A tyrosine, offering both a ring to pack against and a hydroxyl for hydrogen bonding, stands out in the binding site on ThiN, an archaeal phosphomethylpyrimidine kinase / thiamin-phosphate synthase. The binder is a 92-residue miniprotein that meets this site mainly through its strands. All structures and effects on binding described here are computed, not measured.

Target sequence: MKVSAFEVASRYVYPSLRRRLVQVLREKGLKQDEIAELLHITQSAVSRYLKKDRGALIDVEQFKDIDEKVKEIAEWVIEERPSEYEIHKSLVKLTLEMLGKGYVCNFHSLIDPTLNPKECNVCLELFS

Starting binder: MSESFELELSEEEVKKLLKKILKTIERVAKELGAKEVIINVQKVKGKESYVKLHGNQVNISIPGYPINVDVEDKEVARKIAEEVVKVMREAQ

The target's Tyr103 shares a helix with Lys101 and Asn106. The site also takes in Phe63 and Asp65, and a stretch from Pro117 to Glu125. Every substitution is made in the binder, on the running best, which at first is the starting design.

## Variant 1: position 27

Arginine 27 to lysine changes a residue in the first helix that has no persistent contact with the target. Scored against the running best, the variant has equivalent predicted binding. Lysine keeps the positive charge and also stays clear of the target. It is not retained.

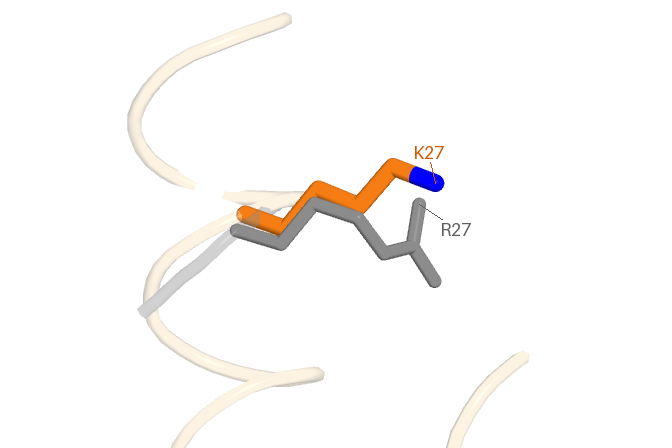
Arginine 27 to lysine, with no target residue near enough to draw; close-ups show old side chains in gray, new ones in orange and target residues in blue. In every panel, a dashed line is a polar contact in that particular model; the text goes by what most predictions agree on, which may be fewer bonds.

## Variant 2: position 42

Glutamine 42 to tryptophan replaces a second-strand residue that packs against the target's Phe63. Versus the running best, the variant is predicted to be an equally good binder. The larger ring reaches the target's Gln62 and Tyr103 as well, and the binder's N-terminal strand gains bonds to Lys118. However, binder Tyr50 loses its hydrogen bond to target Asn106, and binder Ile38 leaves Asp65. Gains and losses may cancel, and glutamine stays.

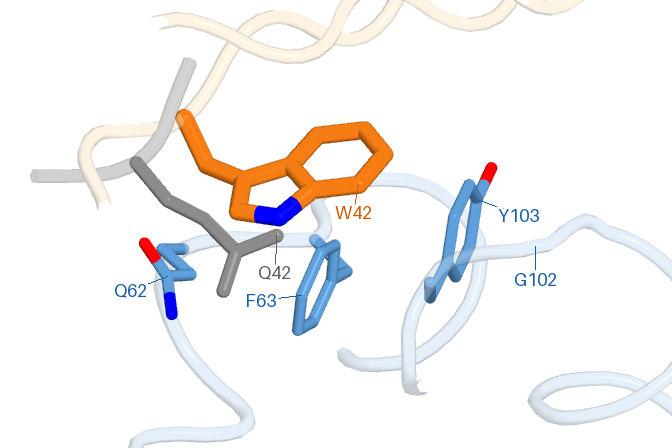
Glutamine 42 to tryptophan, with target Gln62, Phe63 and Tyr103.

## Variant 3: position 4

Serine 4 to proline alters the first strand, where serine only grazes the target's Lys118. If tested, the variant is expected to come out behind the running best. No reliable bound structure emerges. Proline lacks a backbone amide hydrogen and may distort the strand, so serine is kept.

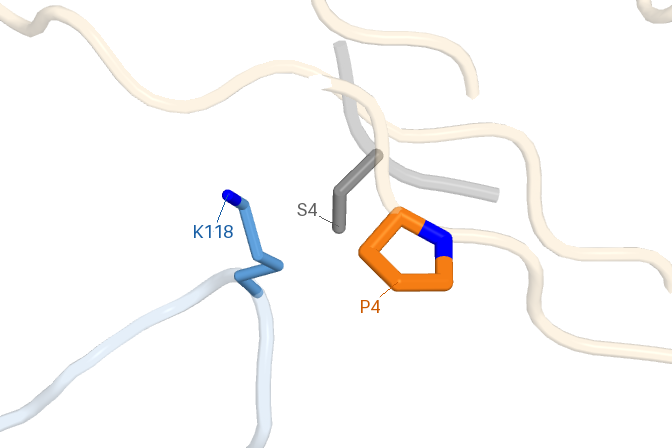
Serine 4 to proline, with target Lys118.

## Variant 4: positions 42 and 68

Glutamine 42 to leucine is combined with asparagine 68 to valine in the fifth strand. The original residues rest against the target's Phe63 and Tyr103, respectively. For this variant, predicted binding deteriorates, and the binder cannot be placed with confidence. The lost amide groups may matter even beside aromatic rings, but the two effects cannot be separated. Both substitutions are dropped.

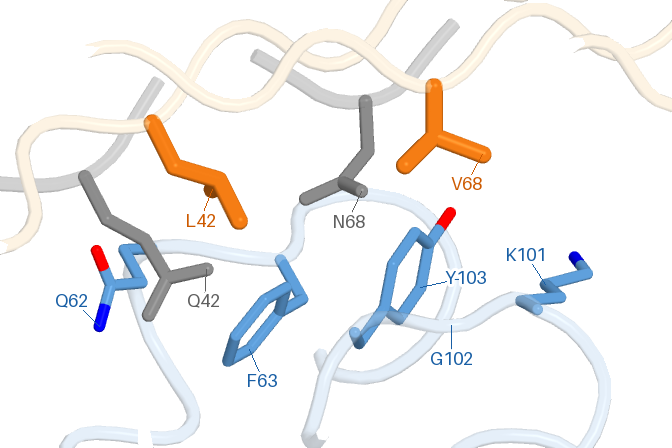
Glutamine 42 to leucine and asparagine 68 to valine, with target Phe63 and Tyr103.

## Variant 5: positions 40 and 59

Asparagine 40 to phenylalanine accompanies asparagine 59 to aspartate. Asn40, in the second strand, packs against the target's Phe63 and hydrogen bonds to Tyr103 and the Lys64 backbone. Asn59, in the fourth, lightly touches the target's Lys101, Gly102 and Leu124. Compared with the running best, computed binding is worse, and the binding mode is uncertain. Phenylalanine cannot make the side-chain hydrogen bonds of Asn40, though the new charge at 59 could also contribute. Neither is kept.

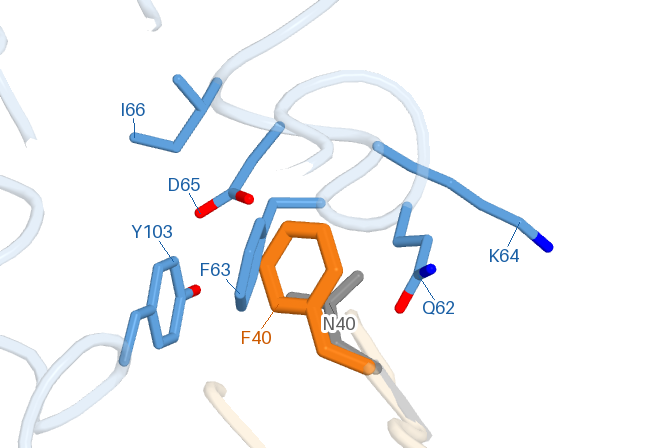
Asparagine 40 to phenylalanine, overlaid on the earlier pose, with target Phe63, Lys64 and Tyr103.

## Variant 6: position 40

Asparagine 40 to tyrosine changes only the residue linking the target's Phe63, Lys64 and Tyr103. Versus the running best, this variant is predicted to be the weaker binder, with no dependable pose. Tyrosine can hydrogen bond, but its hydroxyl probably lies too far from the backbone to stand in for the short amide. It is discarded.

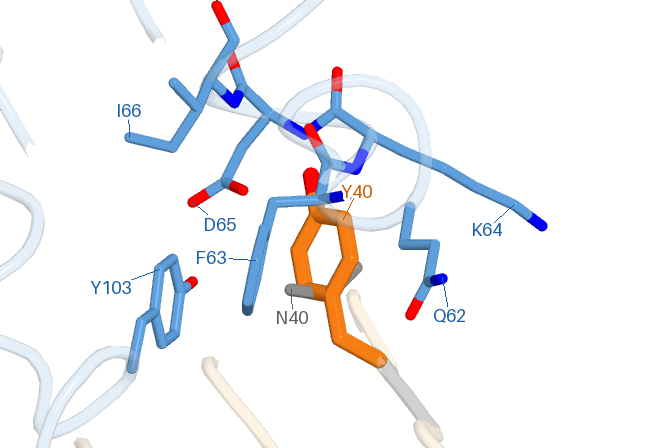
Asparagine 40 to tyrosine, overlaid on the earlier pose, with target Phe63, Lys64 and Tyr103.

## Variant 7: position 40

Asparagine 40 to histidine puts a smaller, polar ring at the same junction. In a test, it would be expected to fall behind the running best. Its placement on the target is again unresolved. All three rings tried here accompany poorer predictions, suggesting that the site needs the size and hydrogen-bond geometry of asparagine, which remains.

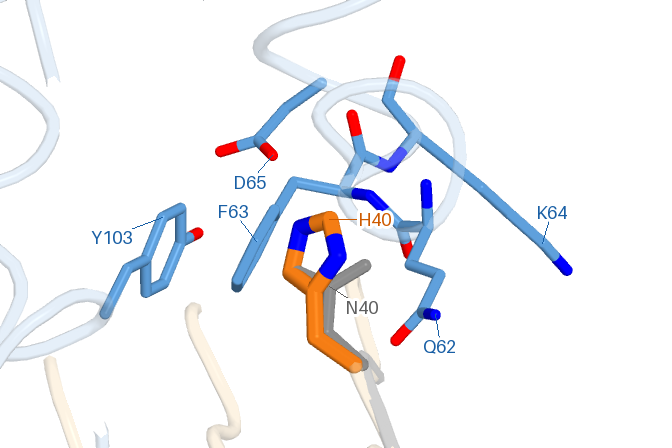
Asparagine 40 to histidine, overlaid on the earlier pose, with target Phe63, Lys64 and Tyr103.

## Variant 8: positions 2, 41 and 42

This variant combines serine 2 to tryptophan, valine 41 to glutamine and glutamine 42 to leucine. Ser2 and Val41 brush the target's Lys118 and Gln62, respectively, while Gln42 lies against Phe63. Binding is predicted to deteriorate, and no convincing complex forms in the model. Leucine 42 is shared with variant 4 but never appears alone, so its part is unproven. None is carried forward.

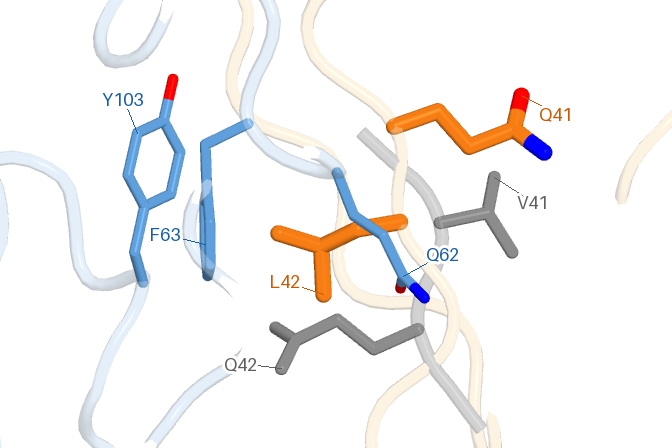
Valine 41 to glutamine and glutamine 42 to leucine, with target Gln62, Phe63 and Tyr103.

## Variant 9: position 48

Glutamate 48 to methionine changes a loop residue that packs against the target's Pro117 and forms a salt bridge with Lys118. Set against the running best, its modelled binding is worse. The pose becomes unreliable, plausibly because neutral methionine cannot pair with the lysine's charge. Glutamate stays.

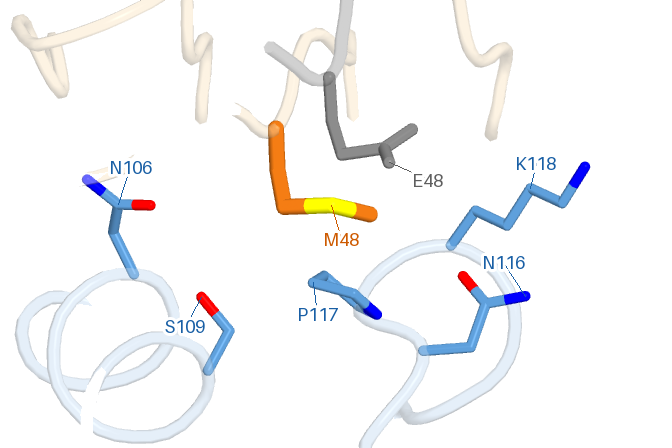
Glutamate 48 to methionine, with target Pro117 and Lys118.

## Variant 10: position 57

Glutamine 57 to isoleucine replaces a fourth-strand residue lying against the target's Lys101. Versus the running best, the variant is predicted to be the stronger binder. Isoleucine packs against the same lysine, so the contacts do not explain the gain. A β-branched residue may steady the strand or better suit the lysine's hydrocarbon stem. This becomes the running best.

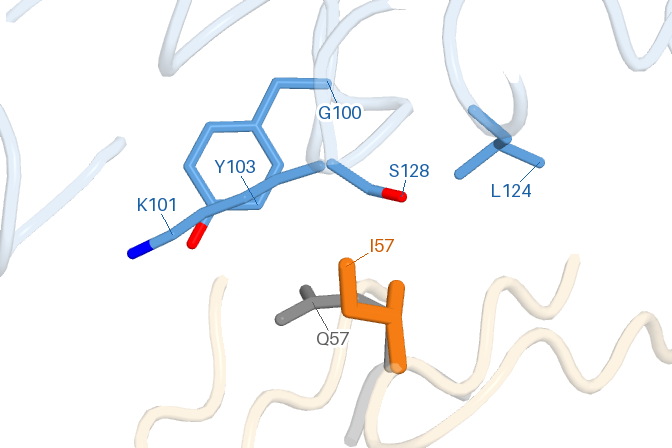
Glutamine 57 to isoleucine, with target Lys101 and Leu124.

## Variant 11: position 70

Aspartate 70 to threonine removes a charge from the fifth strand. The aspartate forms a salt bridge with the target's Lys101 and sits near its similarly charged Asp65. If tested, the variant is expected to come out far ahead of the running best. Threonine makes only slight contact with the target's Lys101 and Tyr103, while binder Ile57 now also packs against Leu124. Relief of repulsion from Asp65 probably outweighs the lost salt bridge, and threonine also suits strands. The substitution is carried forward.

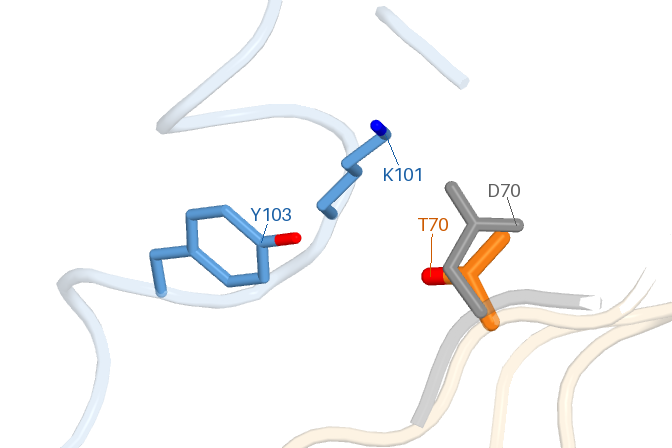
Aspartate 70 to threonine, with target Lys101 and Tyr103.

## Variant 12: position 59

Asparagine 59 to methionine replaces a residue that now hydrogen bonds to the backbone of the target's Lys101. For this variant, computed binding deteriorates. Methionine packs against the target's Cys105 and Leu124 but gives up that bond. The binder also loses contacts from Val44 to Asn106, from Glu48 to Pro117 and from His54 to the Leu124 backbone. The new packing apparently fails to repay these losses, and the variant is set aside.

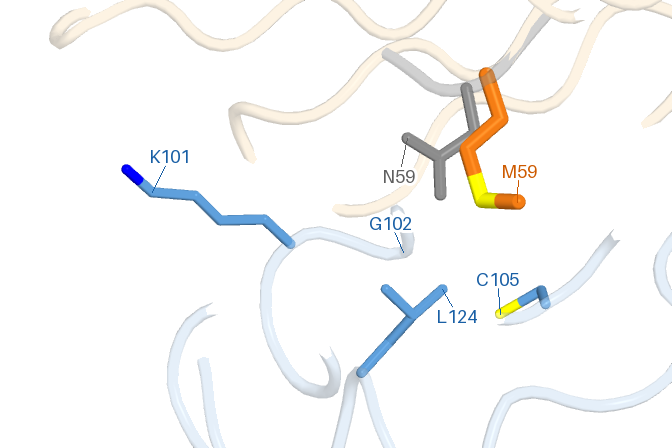
Asparagine 59 to methionine, with target Lys101, Cys105 and Leu124.

## Variant 13: positions 44 and 59

Valine 44 to leucine is paired with asparagine 59 to methionine. Val44, in a loop, packs against the target's Asn106 and Leu110, and Asn59 bonds to the Lys101 backbone. Scored against the running best, the pair gives better predicted binding. Leucine keeps both contacts and adds the target's Phe107, while methionine touches Cys105. Since methionine alone was unfavorable, the gain probably comes from leucine reaching further across this hydrophobic patch. Both substitutions enter the running best.

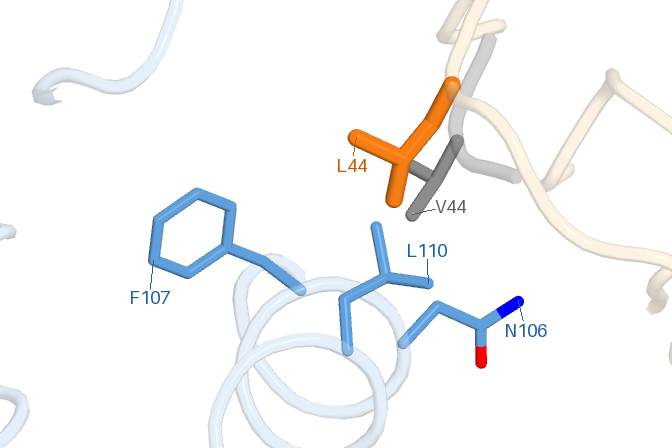
Valine 44 to leucine, with target Asn106, Phe107 and Leu110.

## Variant 14: position 57

Isoleucine 57 to valine shortens the side chain resting on the target's Lys101. Versus the running best, the variant is expected to bind about equally well. Valine only skims the target's Gly100, Lys101 and Leu124, which suggests that β-branching matters more here than close packing. Isoleucine is retained.

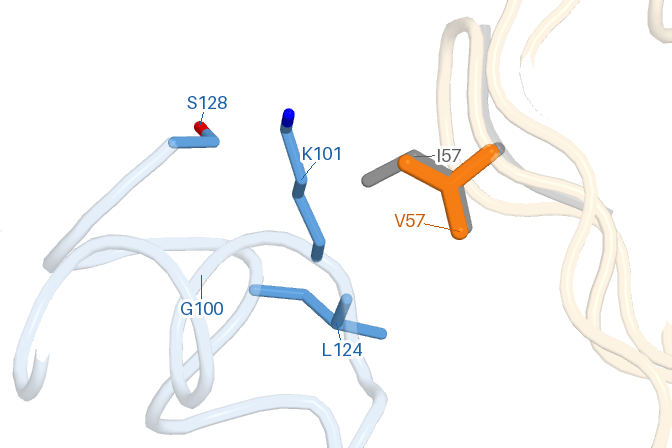
Isoleucine 57 to valine, with target Gly100, Lys101 and Leu124.

## Variant 15: position 54

Histidine 54 to arginine changes a third-strand residue that packs against the target's Asn121 and Leu124. If tested, it is predicted to finish level with the running best. Arginine keeps the Leu124 contact, leaves Asn121 and forms a salt bridge with the target's Glu125. That bridge may gain little once the cost of ordering a long, hydrated side chain is paid. Histidine stays.

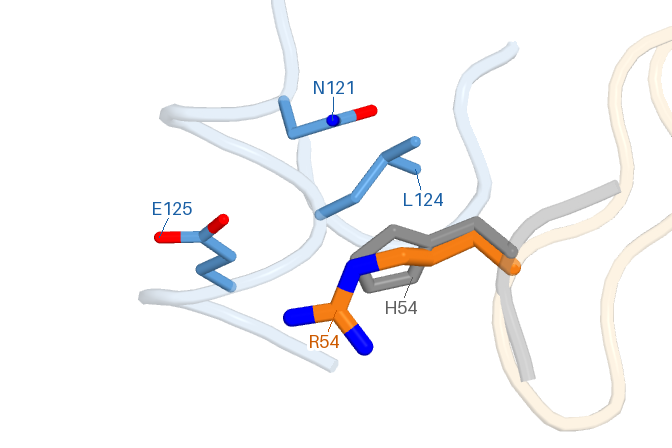
Histidine 54 to arginine, with target Asn121, Leu124 and Glu125.

## Variant 16: positions 12, 39 and 46

Glutamate 12 to lysine in the first helix, isoleucine 39 to valine in the second strand and glycine 46 to valine in a loop are made together. None of the original residues consistently touches the target. For this variant, predicted binding improves. Val46 packs against the target's Asn106 and Leu110, while Lys12 and Val39 make no lasting contact. Hydrogen bonds from binder Gln42 to the Tyr103 backbone and from binder Ser61 to Asn106 disappear. The added packing is a plausible cause, but no variant isolates it. All three are adopted.

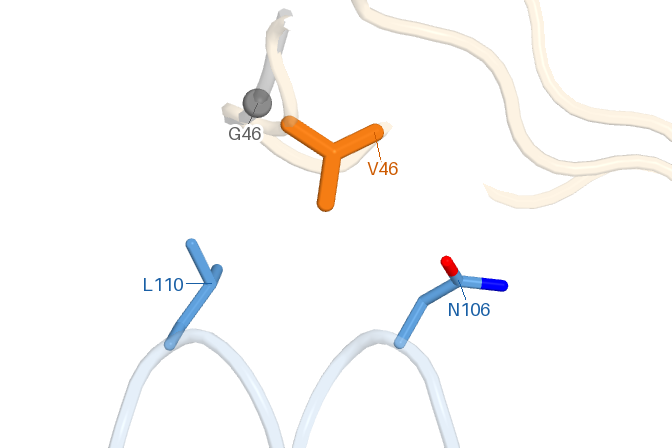
Glycine 46 to valine, with target Asn106 and Leu110.

## Variant 17: position 52

Lysine 52 to glutamate reverses a charge in the third strand. The lysine packs against the target's Lys118 and hydrogen bonds to Asn121 and the backbones of Pro117 and Cys120. Compared with the running best, computed binding is far worse, and no credible pose remains. Glutamate cannot donate these hydrogen bonds and would probably be repelled by the backbone carbonyl oxygens. Lysine is kept.

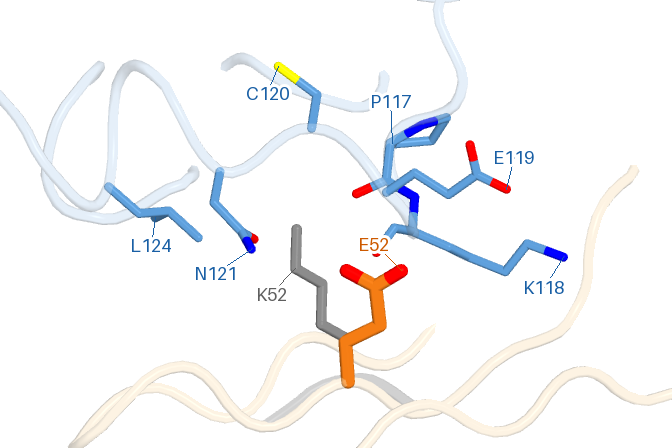
Lysine 52 to glutamate, overlaid on the earlier pose, with target Pro117, Cys120 and Asn121.

## The resulting design

Variant 16 is the best overall, with a confidently modelled interface and far better predicted binding than the start. It carries Lys12, Val39, Leu44, Val46, Ile57, Met59 and Thr70.

Final binder: MSESFELELSEKEVKKLLKKILKTIERVAKELGAKEVIVNVQKLKVKESYVKLHGNIVMISIPGYPINVTVEDKEVARKIAEEVVKVMREAQ

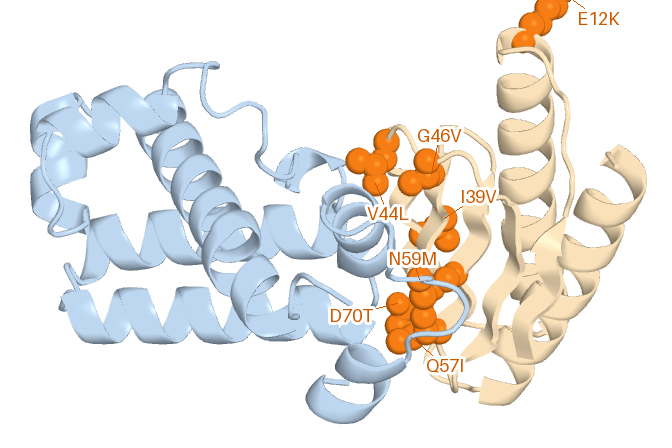
The final complex, with the target in pale blue, the binder in pale orange and side chains that differ from the start as orange spheres.

The predictions favor keeping three polar anchors on the binder. Asn40 supplies a compact amide to the target's Lys64 backbone, Asp65 and Tyr103. Lys52 donates hydrogen bonds to the target's Pro117 to Asn121 segment, and Glu48 pairs with its Lys118. Binder Gln42, Tyr50 and Asn68 add packing against the target's Phe63, Pro117 and Tyr103, respectively, although their individual importance is not established.

Around these anchors, the predictions favor hydrophobic cover for the target's Asn106, Phe107 and Leu110, from leucine at binder position 44 and possibly valine at 46. They also favor a β-branched hydrophobic residue at 57 and neutral threonine at 70, which avoids placing an acid near the target's Asp65. They disfavor rings at 40, an acid at 52, loss of the charge at 48 and proline at 4. Extra contacts alone are not enough: tryptophan 42 and arginine 54 bring no predicted gain, and methionine 59 by itself lowers predicted binding.